# Reading a minibinder's interface with an RNA polymerase sigma factor

A lone phenylalanine is the only aromatic residue in this site on an RNA polymerase sigma factor, where it keeps company with leucines, small polar residues and several arginines. The binder is a 66-residue helical miniprotein. All structures and binding effects here are computational predictions, not experimental measurements.

Target sequence: MRDMMLAAIPRLRAFAISLCGNVDRADDLVQETLLRALAHMDAFRPGSMIAWLITILRNVFLTEWRKQRWEIPDADGSHAAKLASPPAQTGGLEFGQLLEALARLPLDQREPLILVSVSGLSYQQAAKICECAVGTVKSRVHRGRVRLAELLSIESGE

Starting binder: SMEDDASKVDLGQKLYFLYLQYEISGDREYLREIARIVREEPNEDIKRFLEDVYRDIMRLVREAEQ

Here is the predicted structure of the unmutated complex.
Amino acid sequence: MRDMMLAAIPRLRAFAISLCGNVDRADDLVQETLLRALAHMDAFRPGSMIAWLITILRNVFLTEWRKQRWEIPDADGSHAAKLASPPAQTGGLEFGQLLEALARLPLDQREPLILVSVSGLSYQQAAKICECAVGTVKSRVHRGRVRLAELLSIESGE
Amino acid sequence: SMEDDASKVDLGQKLYFLYLQYEISGDREYLREIARIVREEPNEDIKRFLEDVYRDIMRLVREAEQ
């Protein structure tokens, strides 16, 4: 249903941006995902539209990521150059800093973290998508949050 | 409309990223910014959409607290 897909787009896009670290590439992934979803509407199962769309997007991303491992990554240096923001003193995270830090996370921590924290999936749903045990998802999410805070120089729990 | 749909996507994505910033930093100011964006949205159709996103985010906040 079109209304269900529209409602899922903000979470799908946030997932894509968090996954690949580049807004233009994320928008391409979202577009490809929606085209595939429309072509396979009969495969949609009752349940979570966002989980289904994320599964499609993840498969597209992983396929491209594997093919590109021998090529120079298309890192966007202009956004990275804006990540040095020395004046912020009180938890003021710039979007670019967050995006660069997410891109530096190992993929096996990045995916479960953003499935739970950005896409709002349950640990059980994330475990199904990542094809691992729920306990593994929980530990990866925890390690991802710790690593992300370190990369962003956030002192949690002072 | 197409303009409304594009705005919903942009603003909804912004709200989820603010939630992630809250989750990493523990700084509740990010949650206040989410509420402010929803409250100050002048377009009622967009605002209703953002209210649904806000409800989802606050459910995530409550689940994280217990």
């Amino acid at each position: 249903m079109r209304d269900m897909m529209l409602a899922a787009i903000p979470r799908l896009r946030a997932f894509a941006i968090s996954l690949c670290g580049n807004v233009d590439r994320a928008d391409d992934l979202v577009q490809e995902t929606l085209l595939r979803a429309l072509a396979h509407m009969d495969a949609f199962r009752p349940g979570s539209m966002i989980a289904w769309l994320i599964t499609i997007l993840r498969n597209v991303f992983l396929t491209e990521w594997r093919k590109q491992r021998w090529e120079i990554p298309d890192a966007d240096g202009s956004h990275a150059a804006k990540l040095a923001s020395p004046p912020a003193q009180t938890g003021g995270l710039e979007f670019g800093q967050l995006l660069e830090a997410l891109a530096r996370l190992p993929l096996d921590q990045r995916e479960p973290l953003i499935l739970v924290s950005v896409s709002g999936l349950s640990y059980q749903q994330a475990a199904k998508i990542c094809e691992c045990a729920v306990g593994t998802v929980k530990s990866r999410v925890h390690r991802g949050r710790v690593r992300l805070a370190e990369l962003l120089s956030i002192e949690s729990g002072e | 409309s197409m303009e409304d749909d594009a705005s919903k996507v942009d603003l909804g994505q912004k709200l989820y990223f603010l939630y992630l910033q809250y989750e990493i930093s523990g700084d509740r100011e990010y949650l206040r910014e989410i509420a402010r964006i929803v409250r100050e949205e002048p377009n009622e159709d967009i605002k209703r959409f953002l209210e649904d996103v806000y409800r989802d985010i606050m459910r995530l906040v409550r689940e994280a607290e217990q």

The starting binder has no reliably predicted position on the target. Each variant mutates the template, meaning the best binder so far, and is compared with it.

## 1. Leu20Phe

Does Leu20Phe disrupt the binder's association with the target?

Result: No, predicted association is greatly promoted. The binder now adopts a defined pose, with Phe20 of its first helix nestled against the target's Leu98, Leu102, Ser117, Val118 and Leu148. The broad ring probably fills this mostly hydrophobic pocket better than leucine can. This variant becomes the template.

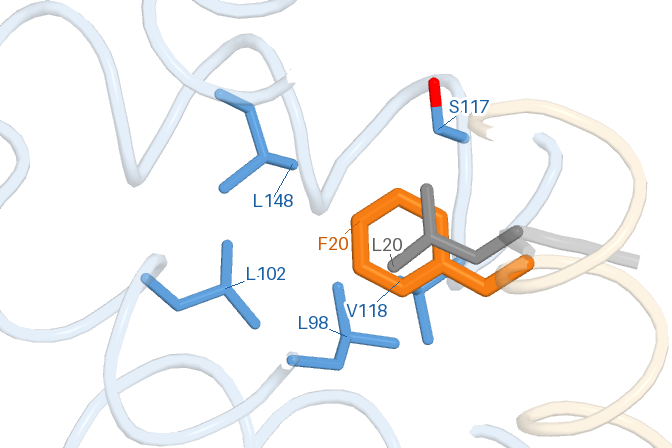
Leu20Phe beside the target's Leu98, Leu102, Ser117, Val118 and Leu148, with the old side chain gray, the new one orange and target residues blue. Dashes in these pictures mark polar contacts in a single prediction; the description keeps to bonds found in a majority of the models.

## 2. Tyr16Gln and Phe20Asp

How do Tyr16Gln and Phe20Asp alter the way the binder recognises the target?

Result: Predicted recognition worsens sharply, and no dependable pose remains. In the template, Tyr16 lies against the target's Pro10 and Arg11, while Phe20 fills the pocket. Replacing both rings with polar groups probably removes too much buried surface, though their shares cannot be separated here.

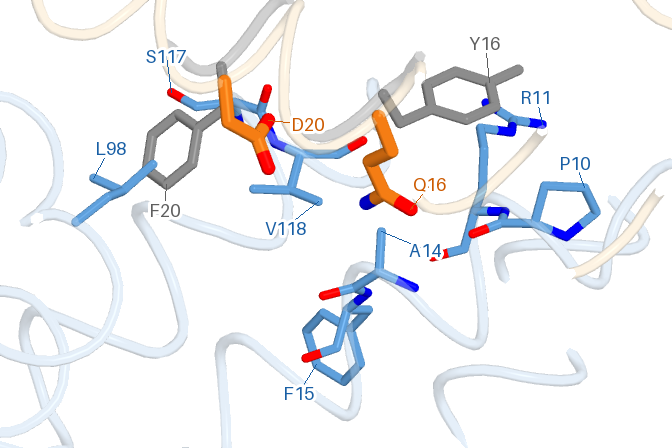
Tyr16Gln and Phe20Asp laid onto the earlier pose, near the target's Pro10, Arg11, Leu98 and Val118.

## 3. Asp5Asn and Phe17Tyr

Is the variant with Asp5Asn and Phe17Tyr affinity-enhancing, affinity-reducing or neutral?

Result: Strongly affinity-reducing in the prediction, with no settled pose. The template's Asp5 touches the target's Leu6, and its Phe17 meets the target's Ala14, Ile17 and Phe95. A hydroxyl may be unwelcome in that nonpolar patch, but the charge lost at position 5 could also matter.

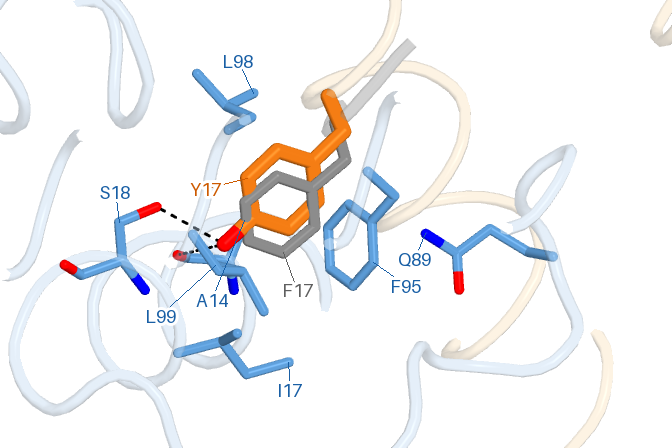
Phe17Tyr among the target's Ala14, Ile17, Phe95 and Leu99.

## 4. Glu33Asn and Leu60Phe

Is binding better after Glu33Asn and Leu60Phe, or not?

Result: Better, yes, as modelled. In the binder's second helix, Glu33 only grazes the target's Thr90, whereas Asn33 hydrogen-bonds to it. In the third, Phe60 rests against the target's Gly120 as leucine does, and a flat ring may suit that exposed backbone. Either mutation could be responsible, and both enter the template.

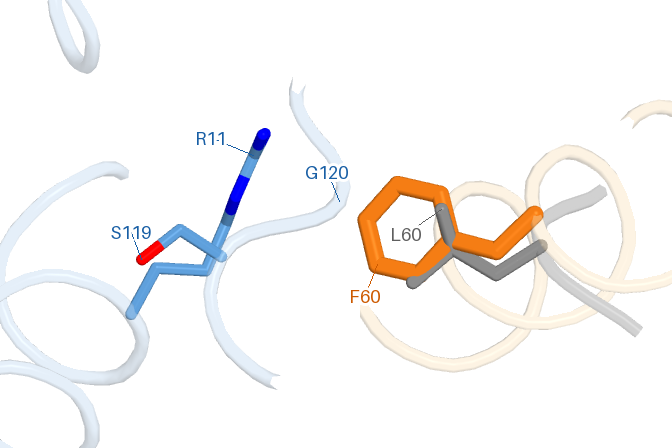
Leu60Phe near the target's Arg11, Ser119 and Gly120.

## 5. Phe20Ile and Glu23Arg

Do Phe20Ile and Glu23Arg give the target a stronger partner than the template?

Result: No, a much weaker one is predicted, without a reliable pose. The template's Glu23, in the first helix, hydrogen-bonds to the target's Ser117 and forms a salt bridge with its Arg145. Arginine would bring like charges together, while isoleucine may fill the Phe20 pocket poorly. Neither explanation is isolated.

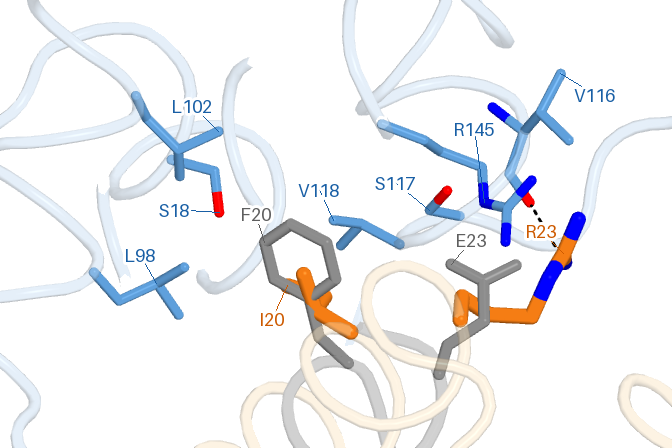
Phe20Ile and Glu23Arg near the target's Leu98, Ser117, Val118 and Arg145.

## 6. Val9Pro and Glu23Trp

Do Val9Pro and Glu23Trp disrupt association with the target?

Result: Yes, predicted association is severely disrupted. Val9 sits against the target's Ile9, which proline hardly reaches. Trp23 spreads over the target's Leu113, Ser117, Val141 and Arg145 and makes a backbone hydrogen bond with Arg145, but gives up the salt bridge. The binder's Asp5 and Phe49 also leave the target's Leu6. Proline may distort the first helix, though either mutation could be costly.

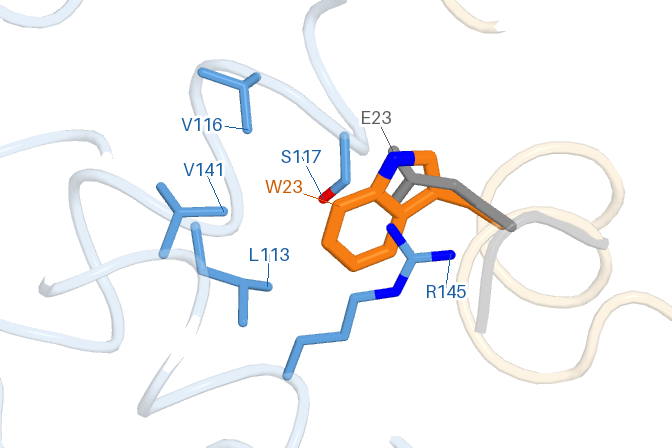
Glu23Trp beside the target's Leu113, Ser117, Val141 and Arg145.

## 7. Ile24Leu

How does Ile24Leu alter recognition of the target?

Result: Predicted recognition is essentially unchanged. Both residues lean from the first helix onto the target's Leu148, so this contact appears indifferent to where the side chain branches. The template keeps Ile24.

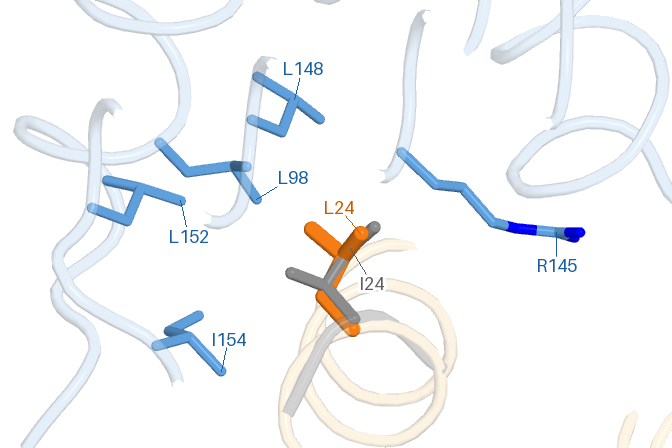
Ile24Leu near the target's Leu98, Leu148 and Leu152.

## 8. Val9Ala

Classify Val9Ala as affinity-enhancing, affinity-reducing or neutral toward the target.

Result: It is computed to be strongly affinity-reducing. Alanine only brushes the target's Ile9, and the binder's Phe49 loses the target's Leu6. As with proline, the valine contact fades, suggesting that its branched bulk helps seat this end of the binder.

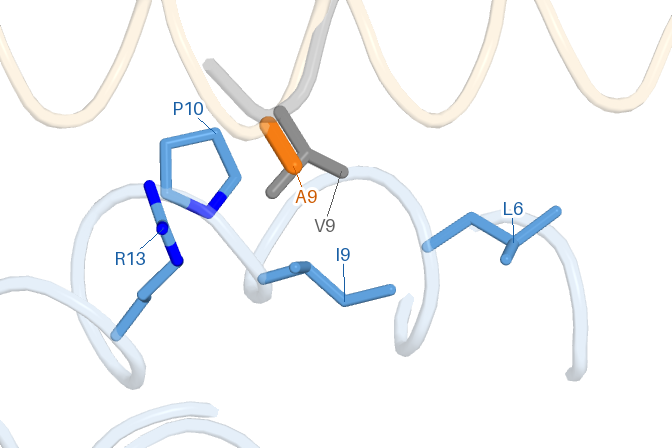
Val9Ala facing the target's Leu6, Ile9, Pro10 and Arg13.

## 9. Gln13Thr

Is binding better after Gln13Thr, or not?

Result: Predicted binding is better, yes. Gln13, in the first helix, touches the target's Pro10, Arg13, Ala14 and Ile17. Threonine keeps only Arg13 and Ala14, including a hydrogen bond to the arginine. The shorter contact list does not explain the gain, but a compact residue may fit more easily between the helices. Thr13 joins the template.

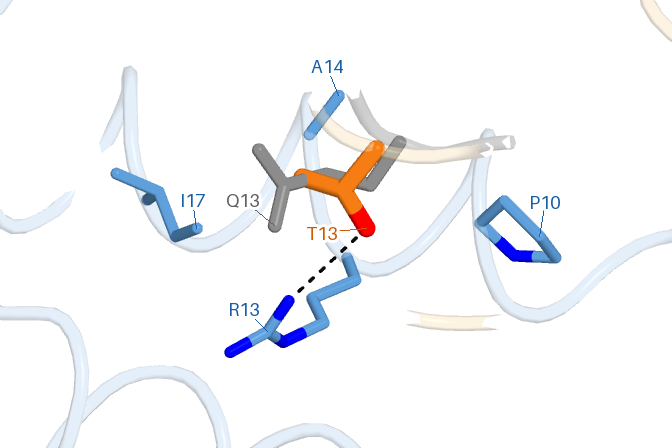
Gln13Thr opposite the target's Pro10, Arg13, Ala14 and Ile17.

## 10. Phe17Leu

Does Phe17Leu give the target a stronger partner than the template?

Result: Yes, a stronger partner is predicted. Leucine keeps the target's Ala14 and Phe95 but releases its Ile17 and Leu99. Meanwhile, the binder's Phe20, Gln21 and Ile24 gain contacts with the target's Ser18, Phe95 and Leu98, respectively. Removing the ring may let the first helix settle more snugly. Leu17 is carried forward.

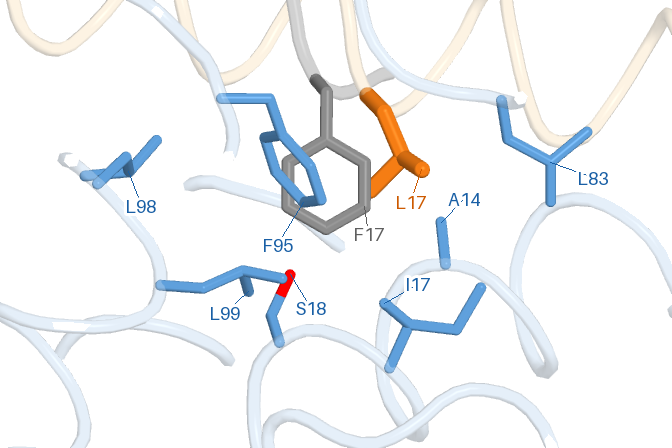
Phe17Leu among the target's Ala14, Ile17, Phe95 and Leu99.

## 11. Phe20Asp

Does Phe20Asp on its own disrupt association with the target?

Result: Yes, modelled association is disrupted, although a pose survives. Aspartate hydrogen-bonds to the target's Ser18 and still touches its Leu98 and Val118, but no longer reaches Leu102 or Ser117. The binder's Glu23 also loses its hydrogen bond to the target's Ser117. The new bond probably cannot repay the cost of placing a charge in a greasy pocket.

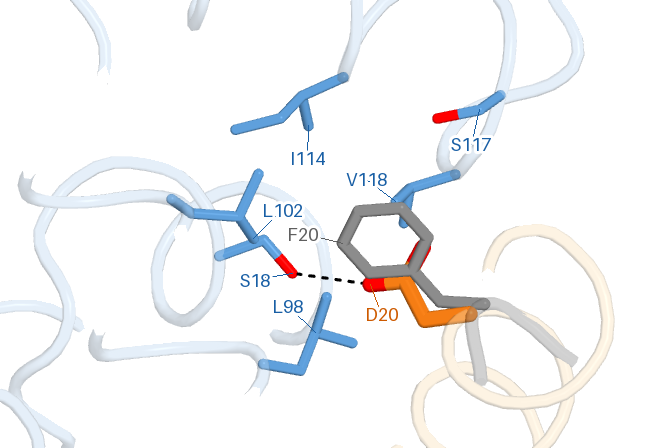
Phe20Asp near the target's Ser18, Leu98, Leu102 and Val118.

## 12. Thr13Gln

How does Thr13Gln alter recognition of the target?

Result: Predicted recognition worsens greatly. Glutamine regains the target's Pro10 and Ile17 and hydrogen-bonds to its Arg13, a bond threonine lacks in the current template. Yet the binder's Phe20 loses the target's Ser18, and its Phe60 loses the target's Arg11. In agreement with variant 9, the longer side chain seems to compromise the fit elsewhere.

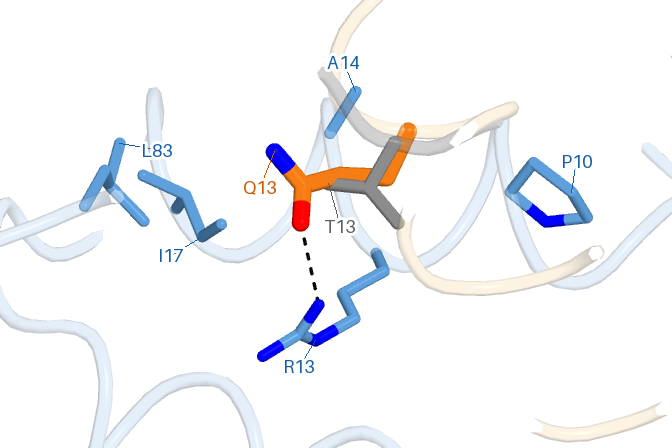
Thr13Gln opposite the target's Pro10, Arg13, Ala14 and Ile17.

## 13. Asp56Asn

Is Asp56Asn affinity-enhancing, affinity-reducing or neutral?

Result: Neutral, by prediction. Asp56, in the third helix, forms a salt bridge with the target's Arg11, which asparagine scarcely touches. The bridge apparently adds little, perhaps because water competes for both charges. The template stays as it is.

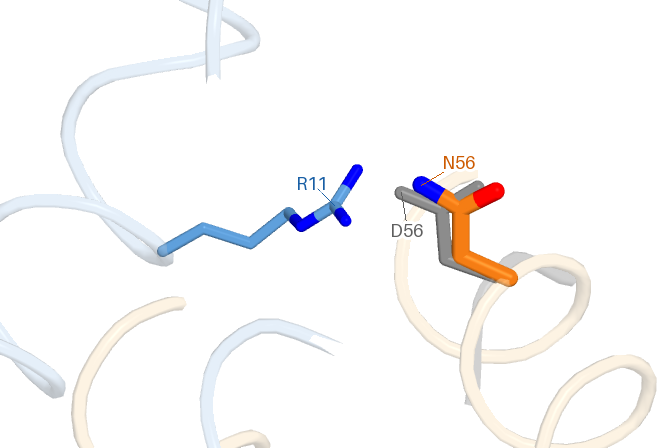
Asp56Asn beside the target's Arg11.

## 14. Gln21Arg

Is binding better after Gln21Arg, or not?

Result: Not better; predicted binding is about the same. Gln21 hydrogen-bonds to the backbone of the target's Leu93 and touches its Phe95, whereas arginine lies against its Leu98. Neighbouring contacts shift, with the binder's Lys14 and Leu18 reaching the target's Phe95 and its Ile24 losing the target's Leu93 and Leu98. Gains and losses may cancel, and Gln21 stays.

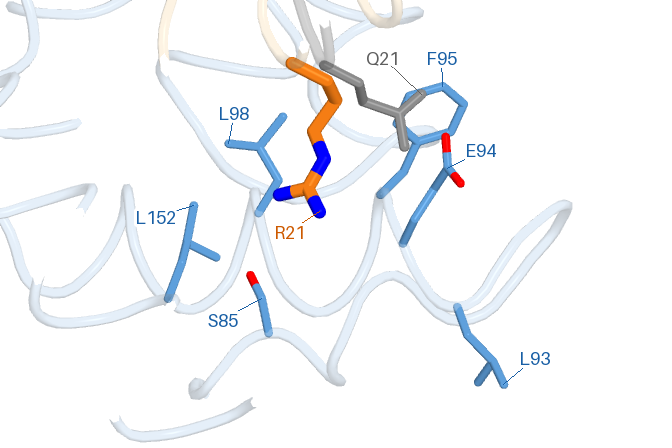
Gln21Arg near the target's Leu93, Phe95 and Leu98.

## 15. Tyr16Asp

Does Tyr16Asp give the target a stronger partner than the template?

Result: No, a far weaker one is expected, and the pose becomes uncertain. Aspartate might seem a good match for the target's Arg11, but it cannot cover Pro10 and Arg11 as tyrosine does. Together with variant 2, this suggests that the position needs a broad surface more than a polar partner.

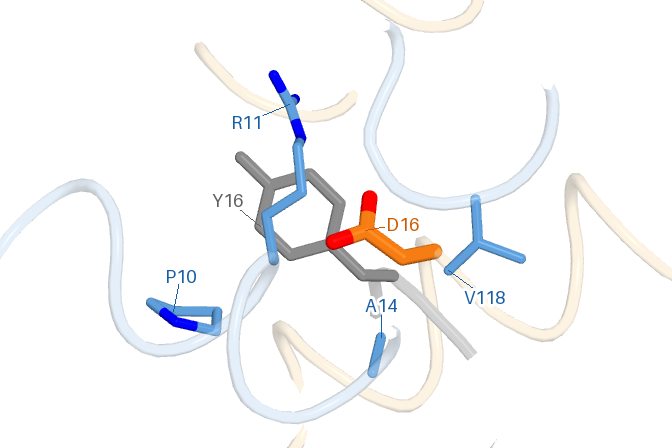
Tyr16Asp near the target's Pro10, Arg11, Ala14 and Val118.

## 16. Tyr30Trp

Does Tyr30Trp disrupt association with the target?

Result: No, predicted association is essentially unaffected. Tyr30, in the second helix, touches the target's Leu93 and hydrogen-bonds to its backbone, while tryptophan makes no lasting contact. The binder's Gln21 and Ile24 also release that leucine, as its Lys14 and Leu18 gain the target's Phe95. The hold on this target loop seems replaceable. Tyr30 is retained.

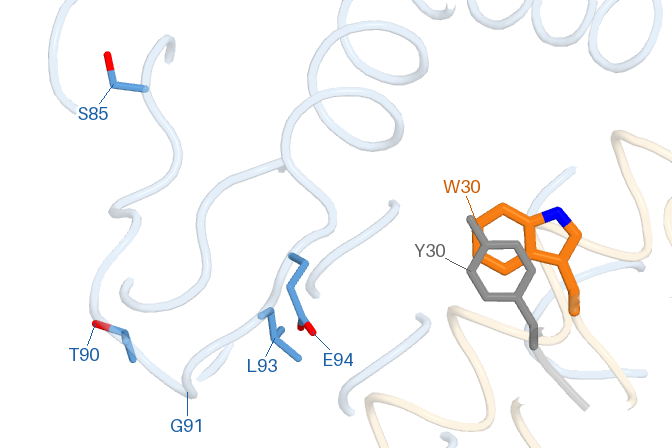
Tyr30Trp by the target's Thr90, Gly91, Leu93 and Glu94.

## 17. Asp10Asn

How does Asp10Asn alter recognition of the target?

Result: Computed recognition is about the same. Asp10, in the first helix, forms a salt bridge with the target's Arg13, and asparagine substitutes a hydrogen bond. A neutral polar partner appears sufficient, and the template is unchanged.

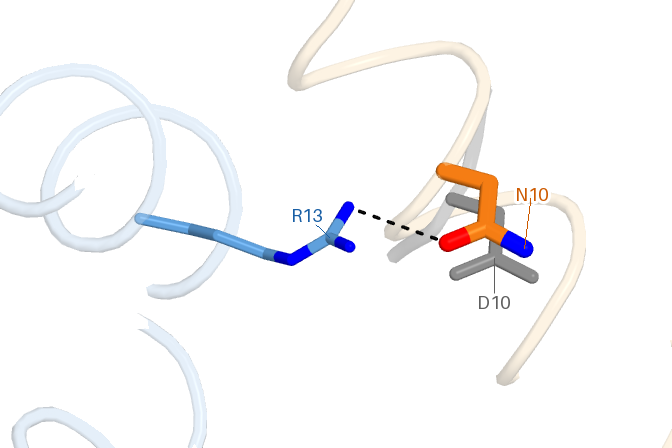
Asp10Asn beside the target's Arg13.

## 18. Leu17Ala

Classify Leu17Ala as affinity-enhancing, affinity-reducing or neutral.

Result: Neutral in the model. Alanine loses the target's Ala14 but still meets its Phe95, while the binder's Phe20 gains the target's Leu113. This fits the idea that variant 10 benefits from removing the ring more than from leucine's own contacts. Leu17 remains.

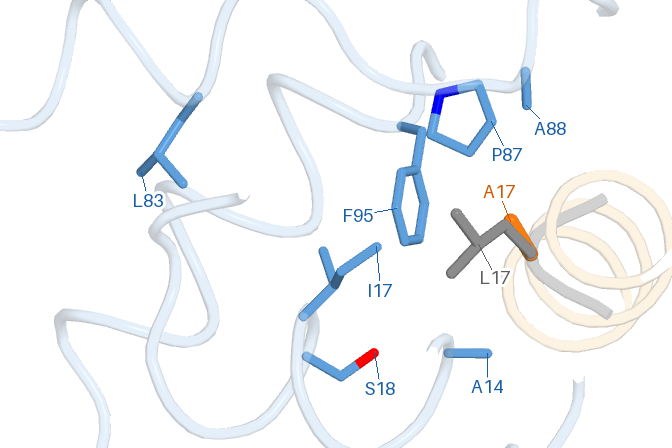
Leu17Ala near the target's Ala14, Ile17 and Phe95.

## 19. Phe49His

Is binding better after Phe49His, or not?

Result: No, predicted binding is much worse. Phe49, in the third helix, covers the target's Leu6, Ala7 and Pro10, whereas histidine keeps only Pro10. The first helix also changes partners, with the binder's Asp5 and Val9 leaving the target's Leu6 and Ile9, and Val9 meeting the target's Val23. The smaller, polar ring probably anchors this nonpolar patch poorly.

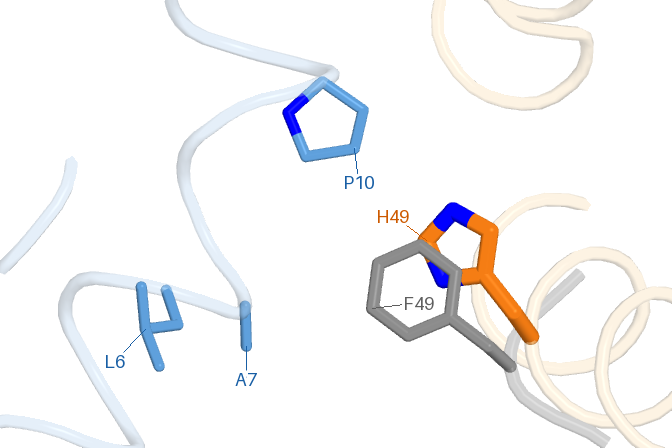
Phe49His against the target's Leu6, Ala7 and Pro10.

## What this target wants from a binder

The best design is variant 10, which carries Gln13Thr, Phe17Leu, Leu20Phe, Glu33Asn and Leu60Phe. It is predicted to bind far better than the starting binder, through a confidently modelled interface.

Final binder: SMEDDASKVDLGTKLYLLYFQYEISGDREYLRNIARIVREEPNEDIKRFLEDVYRDIMRFVREAEQ

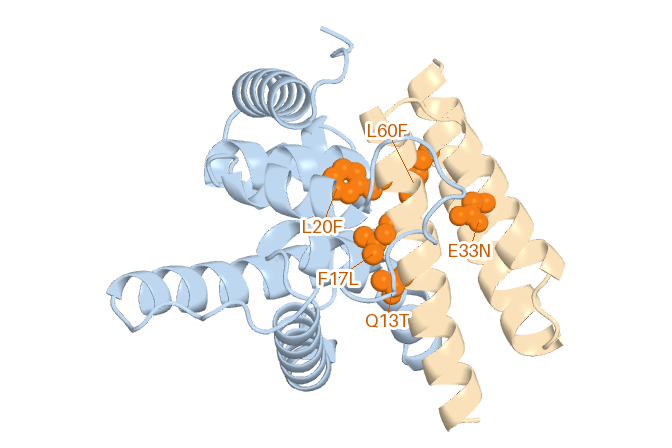
The final complex, with the target pale blue, the binder pale orange and the side chains that differ from the start shown as orange spheres.

The predictions favor a first helix with phenylalanine at position 20, filling the pocket around the target's Leu98, Leu102 and Val118, and tyrosine at 16, covering the target's Pro10 and Arg11. The binder's Val9 and Phe49 supply hydrophobic bulk against the target's first helix. Between the anchors, smaller residues fare better: threonine at binder position 13, and leucine or alanine at 17.

Glu23 is worth keeping opposite the target's Ser117 and Arg145, although it is only ever mutated alongside another residue. Asn33 and Phe60 are likewise supported only as a pair, and the Asn33 hydrogen bond is absent from the final interface. Binder positions 10, 21, 24, 30 and 56 tolerate the substitutions tried.

The predictions argue against aspartate at binder positions 16 or 20, alanine at 9, histidine at 49, and a return to glutamine at 13 or phenylalanine at 17. Overall, they favor well-fitted hydrophobic anchors with uncrowded neighbours over a longer list of contacts.